The target is a cupin from Turicibacter.

Target sequence: MQNQTQVVNLNFLNDRKEIVTSNEKYKCVYFNFEVGDGLAKHRHEGYATVLVLKGAVKMTFETENLPLAPENIFELSENMMLSFDARVVHDLVAQAPSQVLVTISERLS

Starting minibinder sequence: SEERERAAELLFALSEEFYRIKEEIDANGGRATPAQLARLEEIAREIRKYLDDSLPYQFFYDDLMKFIARAKALQ

Predicted starting complex, target first:
Amino acid sequence: MQNQTQVVNLNFLNDRKEIVTSNEKYKCVYFNFEVGDGLAKHRHEGYATVLVLKGAVKMTFETENLPLAPENIFELSENMMLSFDARVVHDLVAQAPSQVLVTISERLS
Amino acid sequence: SEERERAAELLFALSEEFYRIKEEIDANGGRATPAQLARLEEIAREIRKYLDDSLPYQFFYDDLMKFIARAKALQ
Repeated sequence: MQNQTQVVNLNFLNDRKEIVTSNEKYKCVYFNFEVGDGLAKHRHEGYATVLVLKGAVKMTFETENLPLAPENIFELSENMMLSFDARVVHDLVAQAPSQVLVTISERLS
Repeated sequence: SEERERAAELLFALSEEFYRIKEEIDANGGRATPAQLARLEEIAREIRKYLDDSLPYQFFYDDLMKFIARAKALQ
């Protein structure tokens, strides 16, 4: 296995979607969203985190499997992170101009 | 845009169809019929058209292609 240690300065990533890193275990994607932009409703295998570096986003989950949120809606602002099962249908809508780091990983052990 | 919203609806519907077909194949010991495989390949082709778009389907597409390969190996 080749060692692929690298540093990525997110301040230089200006496109709407930027792949930060991707390997056989996880993928990190950085997003620059305008207000009202986001990630359309979807689901996939694995687990994910959404970290808000700047701005604010709203995530909505369509699930009977999330009894903790009465409305299945999570509002995230700067420095907040949501961890979730990506197999649950979800979307994300930016409430302000936002910079968001998404990590997606396979299930560990 | 209206075009992006229509694409998002299509891709979501196609992904949900994949999961229904996957449940059928899994219930059959991982063995897919030729019709099921053909449909999964159609779904993959349609989703592929949007992978460089702002739509969030790359990880799903990778999983779909792995599933198709595995189902073919069991034939």

All structures and binding effects here were computed rather than measured, so however plausible, they remain predictions.

## Design 1: P56A

The swap P56A came out ahead of the starting sequence in the prediction. Early in binder helix 3, proline had rested against the target's L39, A40 and H42. Alanine gave up A40, but its neighbor L55 now reached target R16, K17 and F31. The smaller, less constrained residue may have let this end of the helix settle more favorably. This became the working design.

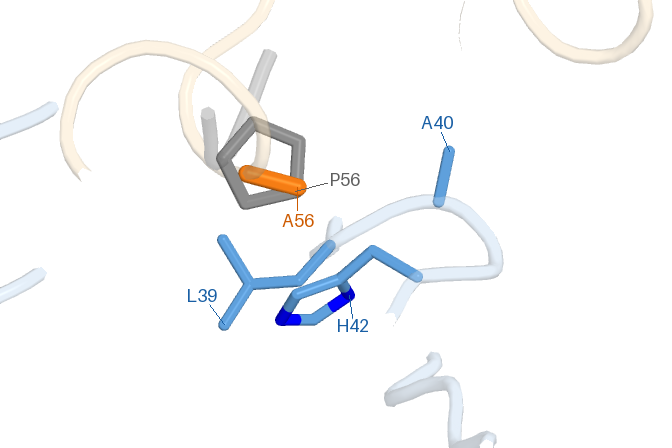
P56A beside target L39, A40 and H42, with the old side chain in gray, the new one in orange and target residues in blue. These views use one predicted model apiece and draw its polar contacts as dashes; the discussion ignores those that don't recur across predictions.

## Design 2: Q58D

With Q58D, predicted affinity was essentially unchanged. The helix 3 glutamine had lain against target K17 and hydrogen-bonded to it, whereas aspartate formed a salt bridge there. Binder Y19 also lost a hydrogen bond to the backbone of target R43. An exposed charge pair competes with water and may have been worth no more than what it replaced. Q58 stayed.

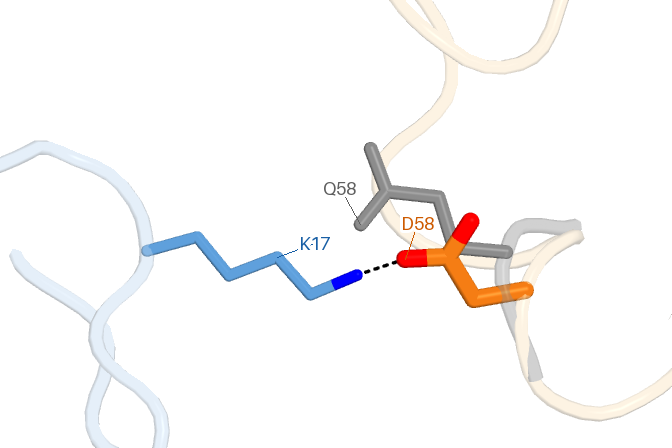
Q58D next to target K17.

## Design 3: K22M + A56V

K22M + A56V scored below the working design and was dropped. In helix 1, lysine had only grazed target E45, and methionine found no lasting partner. Valine at 56 held on to target H42 but lost L39. Binder F59 traded target I104 for I19, while binder F12 picked up H42. A branched side chain at 56 may have nudged helix 3 out of place, though neither swap was tested alone.

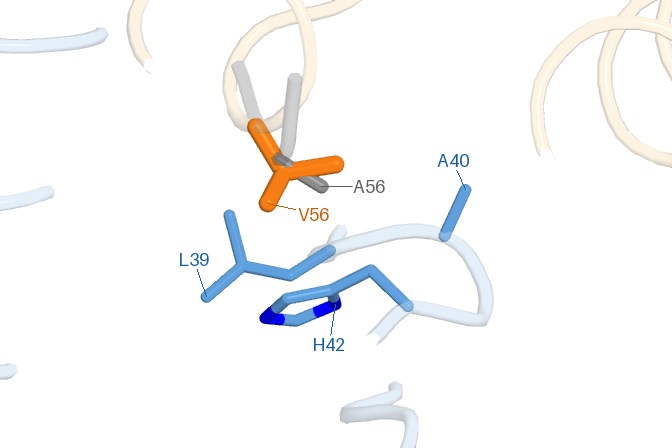
A56V with target L39, A40 and H42.

## Design 4: F60V

Predicted affinity was far higher with F60V, which was carried forward. The phenylalanine in helix 3 had made no consistent contact with the target, but valine sat against target H42. Elsewhere, binder K22 gained a salt bridge to target E45, and binder L55 reached target F33. Perhaps the large ring had obstructed a close fit, in which case trimming it helped well beyond its own position.

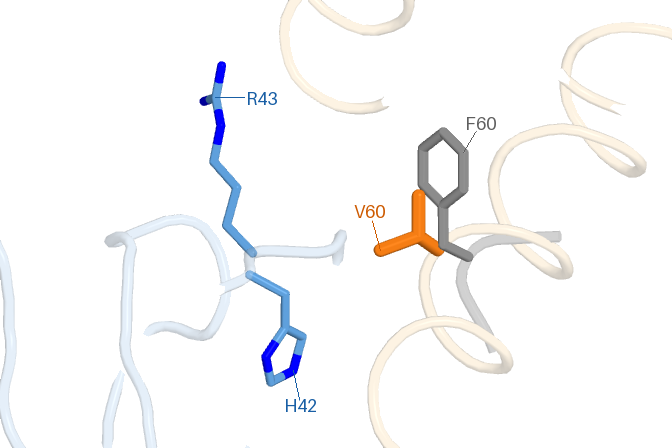
F60V near target H42 and R43.

## Design 5: F59M

F59M was expected to hurt binding. The helix 3 phenylalanine had covered target V29, F31, H44 and I104, a largely hydrophobic patch formed mostly by strands. Methionine retained only H44 and I104. Although also nonpolar, its thin, flexible chain apparently could not cover the patch as a broad ring did, and F59 was kept.

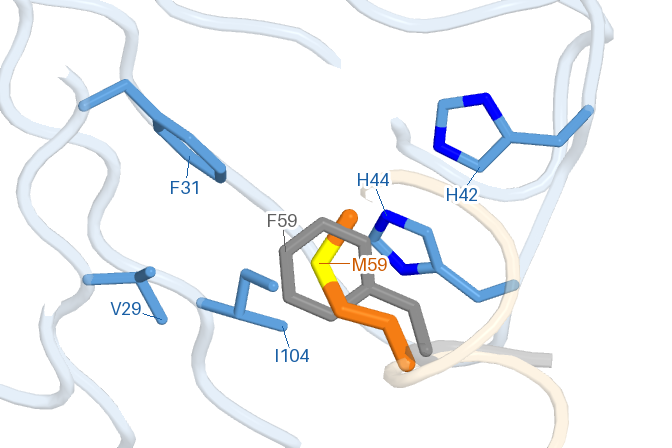
F59M among target V29, F31, H42, H44 and I104.

## Design 6: E16W

E16W came out far behind in the prediction. From helix 1, glutamate had formed a salt bridge with target R43. Tryptophan lay against the same arginine, and binder Y19 and K22 added packing with target E45. The extra contact did not compensate, suggesting that R43 was better served by an opposite charge than by bulk. The working design retained E16.

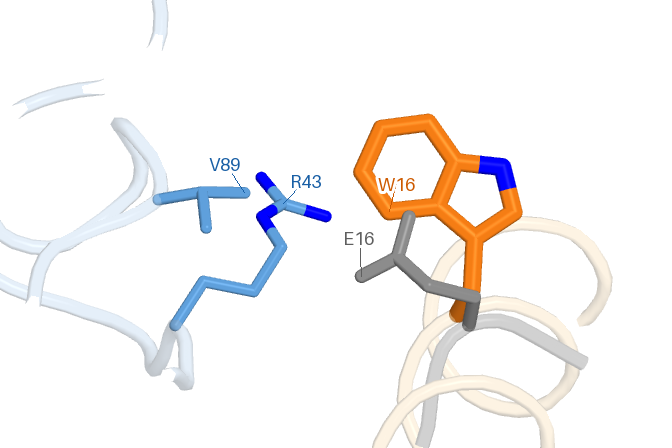
E16W alongside target R43 and V89.

## Design 7: L55Y + A56H

The pair L55Y + A56H lowered predicted affinity and was set aside. Leucine had nestled among target R16, K17, F31, F33 and L39; tyrosine met K17, I19 and V29 instead. Histidine preserved alanine's contacts and added a hydrogen bond to the backbone of target A40. Among other shifts, binder F59 lost target V29 and F31, and binder K22 lost its salt bridge. The enlarged side chains may together have crowded the start of helix 3.

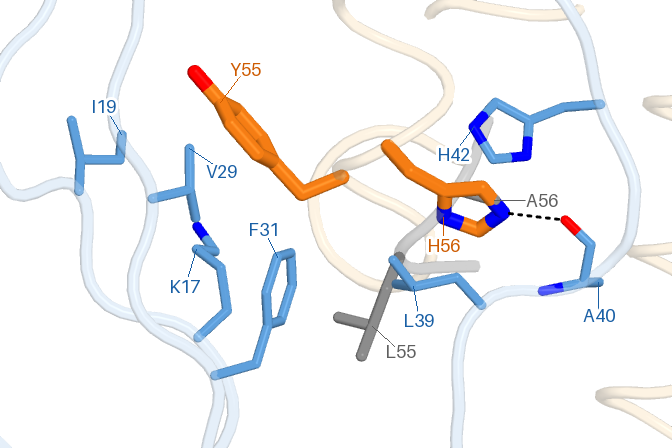
L55Y + A56H with target K17, I19, V29, F31, L39, A40 and H42.

## Design 8: L55D + A56P

L55D + A56P was predicted to be very harmful. Aspartate merely brushed target R16 and K17, despite their positive charges, and abandoned leucine's hydrophobic partners. Proline regained target A40, while binder F59 exchanged target F31 for K27. Proline had already trailed alanine in design 1, and placing a charge beside a nonpolar patch probably added to the cost. Neither swap was kept.

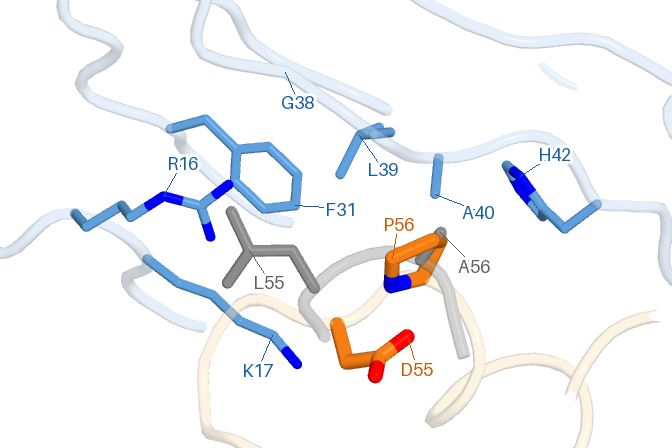
L55D + A56P amid target residues including R16, K17, F31, L39 and H42.

## Design 9: K22A + A56V

Combining K22A + A56V left the binder behind the working design in the prediction, so both were discarded. Alanine at 22 removed the salt bridge to target E45. Valine still touched target L39 and H42, but binder F59 slipped off target F31 and met K27. As in design 3, valine coincided with a change in F59's contacts, though the missing charge pair could also explain the loss.

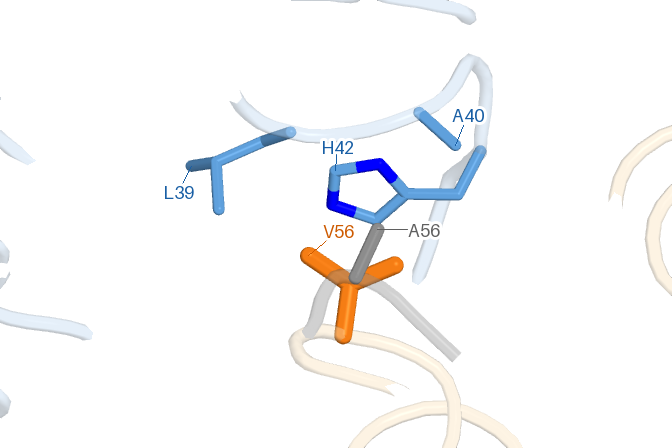
A56V facing target L39, A40 and H42.

## Design 10: D26E

D26E was predicted to be harmless, with no real benefit either. Neither acid made a lasting target contact from this spot in helix 1. A neutral result was unsurprising for a swap that preserved charge outside the binding surface, and D26 remained.

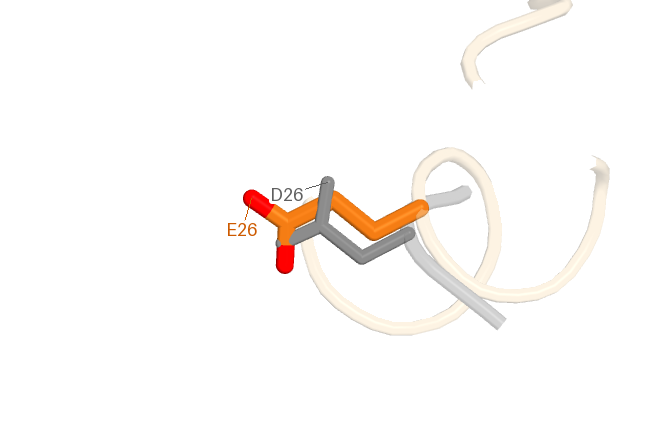
D26E, with no target residue near enough to be drawn.

## Design 11: Y19H

The Y19H variant scored about level with the working design and was not adopted. Both tyrosine and histidine leaned on target R43 from helix 1, and binder D63 gained contact with target H44. Flat rings can lie along an arginine side chain, and either seemed adequate here.

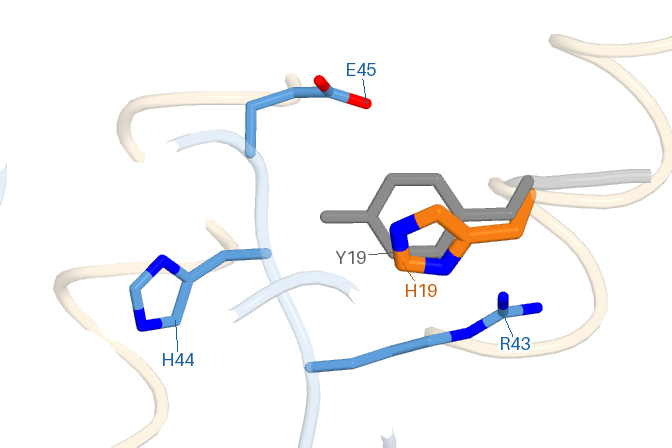
Y19H by target R43, H44 and E45.

## Design 12: A56M + D62M

Predicted affinity was much lower for A56M + D62M, and the pair was rejected. Methionine at 56 kept target H42 but reached I104 in place of L39. Farther along helix 3, replacing D62 erased a salt bridge to target K27. Binder L55 also lost target R16 and F33, and binder K22 no longer paired with target E45. Crowding at 56 and the lost charge at 62 were both plausible causes.

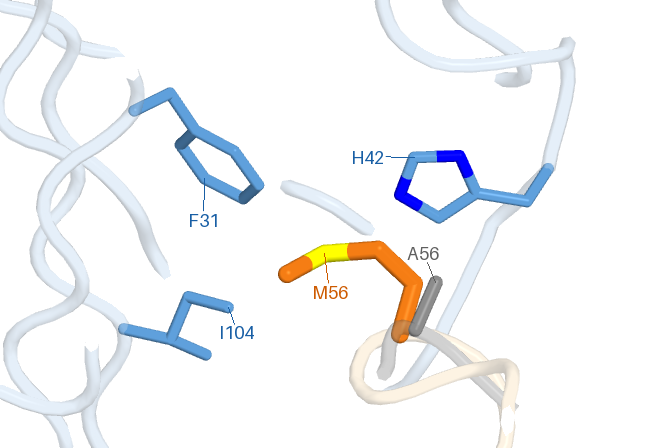
A56M with target F31, H42 and I104, the old binder laid onto the new pose.

## Design 13: I47L + A56G

I47L + A56G scored far below the working design and went no further. Position 47, in helix 2, made no consistent target contact with either residue. Glycine only skimmed target L39 and H42, and binder L55 lost target K17, F31 and F33. Glycine removes alanine's methyl group and tends to loosen helices, which could account for this, although an effect of I47L on the binder's fold could not be excluded.

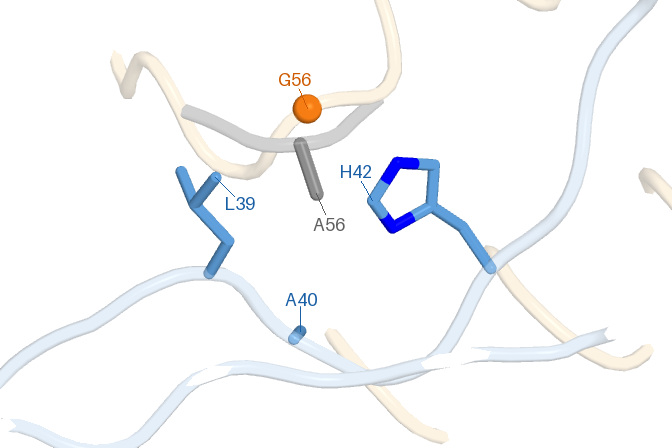
A56G opposite target L39, A40 and H42.

## Design 14: F12E + L55H

Together, F12E + L55H were expected to hurt binding severely. In helix 1, F12 had rested on target K41, H42 and V89, while L55 had occupied the patch around target F31 and F33. The variant could not be placed reliably on the target, so its contacts were unknown. Making both hydrophobic residues polar probably removed too much packing, and the working design stood.

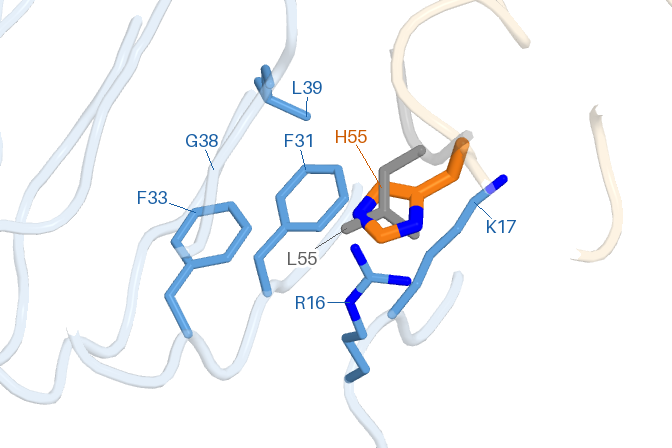
L55H near target R16, K17, F31, F33, G38 and L39, the variant laid onto the earlier design's pose.

## Design 15: S15D + F59N

In the prediction, S15D + F59N finished far behind and was not retained. Serine in helix 1 had scarcely reached target R43, whereas aspartate hydrogen-bonded to its backbone. Asparagine at 59 hydrogen-bonded to target K27 and H44 but gave up V29, F31 and I104. Binder L55 also lost target R16, K17 and F33. Consistent with design 5, the ring's coverage seemed to matter more than the new polar bonds, though S15D may have carried its own cost.

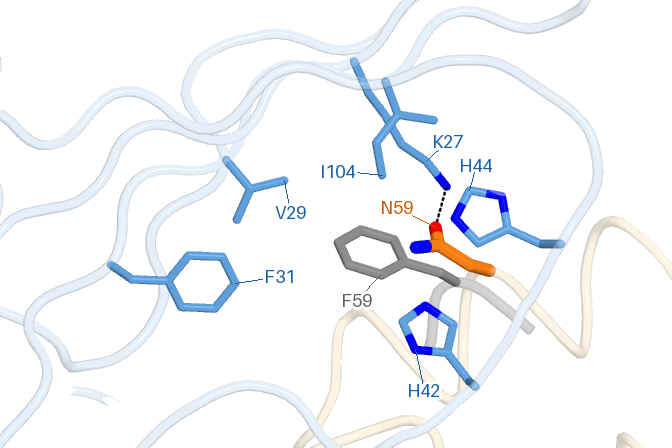
F59N surrounded by target K27, V29, F31, H42, H44 and I104.

## Design 16: Y57S

Y57S gave lower predicted affinity. The helix 3 tyrosine had lain against target K41 and H42 and hydrogen-bonded to the K41 backbone. Serine, presumably too short to reach that loop, made no lasting contact. New hydrogen bonds from binder D52 and Q58 to target R16 and K17 did not make up the difference, so Y57 stayed.

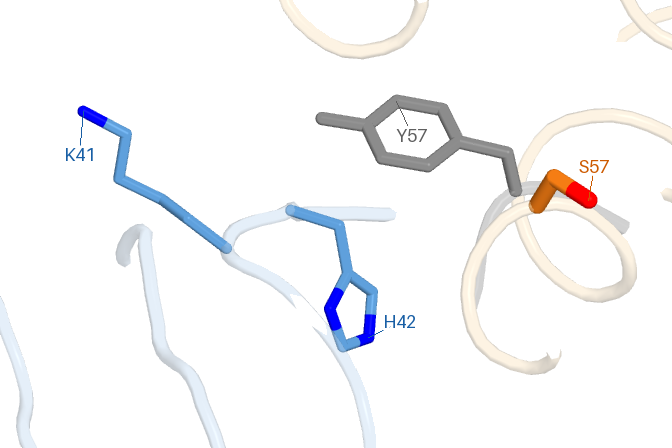
Y57S beside target K41 and H42.

## Design 17: A8E + L55V

A8E + L55V came out ahead in the prediction and became the working design. In helix 1, glutamate touched target A40, where alanine had had no regular partner. Valine at 55 kept target R16, K17 and F31 but released F33 and L39. Nearby, the backbone of binder D52 hydrogen-bonded to target R16, and binder Q58 to target K17. A shorter hydrophobic side chain may have eased their approach, but the gain could not be assigned to either swap.

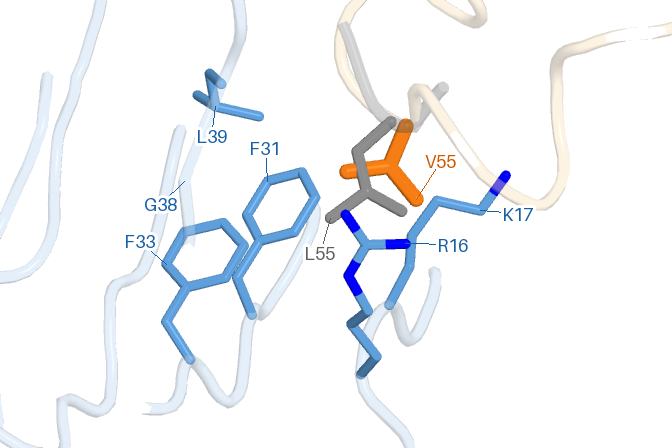
L55V with target R16, K17, F31, F33, G38 and L39.

## Design 18: Y57F + D62E

The swaps Y57F + D62E were predicted to be harmful and were left out. Phenylalanine still met target H42 but, lacking a hydroxyl, lost the hydrogen bond to the K41 backbone. Glutamate maintained the salt bridge with target K27. The backbones of binder D52 and D53 also lost their hydrogen bonds to target R16. The missing hydroxyl would fit design 16, although the longer acid might have contributed.

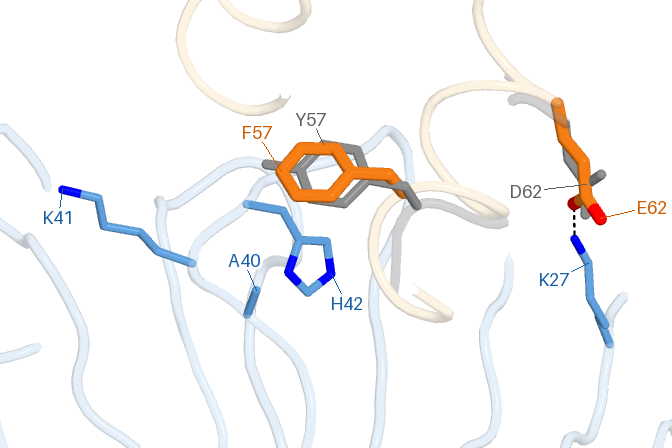
Y57F + D62E near target K27, A40, K41 and H42.

## Design 19: E8A + S54F

E8A + S54F scored above the working design, and both swaps were kept. Restoring alanine at 8 removed that position's contact with target A40. In the loop before helix 3, S54 had had no consistent partner, and phenylalanine only brushed A40. Binder V55 gained target F33, which may have helped, but these small changes did not clearly explain the result.

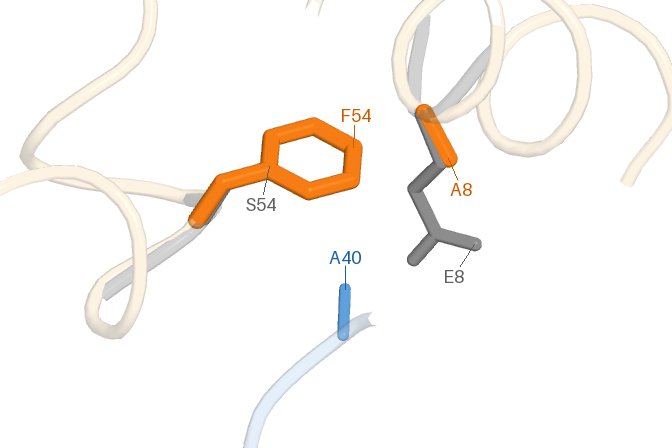
E8A + S54F around target A40.

## The resulting binder and what the target favors

Design 19 was the best overall, with a confidently modelled interface and predicted affinity far above the start. It carried S54F + L55V + A56 in place of P56 + F60V, with position 8 back at its original alanine.

Final sequence: SEERERAAELLFALSEEFYRIKEEIDANGGRATPAQLARLEEIAREIRKYLDDFVAYQFVYDDLMKFIARAKALQ

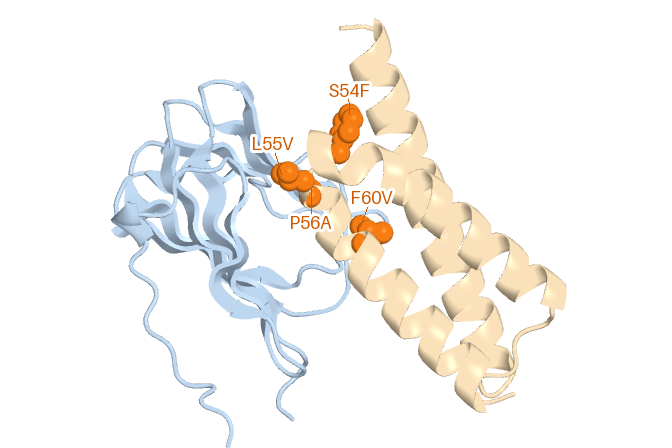
The whole final complex, with the target in pale blue, the binder in pale orange and side chains that differ from the start as orange spheres.

The predictions favor an interface centered on binder helix 3. Position 59 suits phenylalanine, spread across target V29, F31, H44 and I104. Position 55 suits an aliphatic residue such as valine or leucine against target R16, K17, F31 and F33. Alanine is preferred at 56, next to target L39 and H42, and tyrosine at 57, where it can bond to the backbone of target K41. At 60, compact valine is strongly favored over phenylalanine.

On helix 1, the favored binder places F12 against target K41, H42 and V89, and a ring at 19 against target R43. Complementary charges surround these contacts: binder E16, K22, D62 and K66 pair with target R43, E45, K27 and E106, respectively. Of those, only E16 was tested alone, and K66 was never varied.

The predictions argue against replacing F59, Y57 or E16 as tried here. Less directly, because the swaps came in pairs, they disfavor polar residues at 12 and 55, and glycine or anything larger than alanine at 56. Above all, they favor preserving the close hydrophobic fit of helix 3 over adding hydrogen bonds at its expense.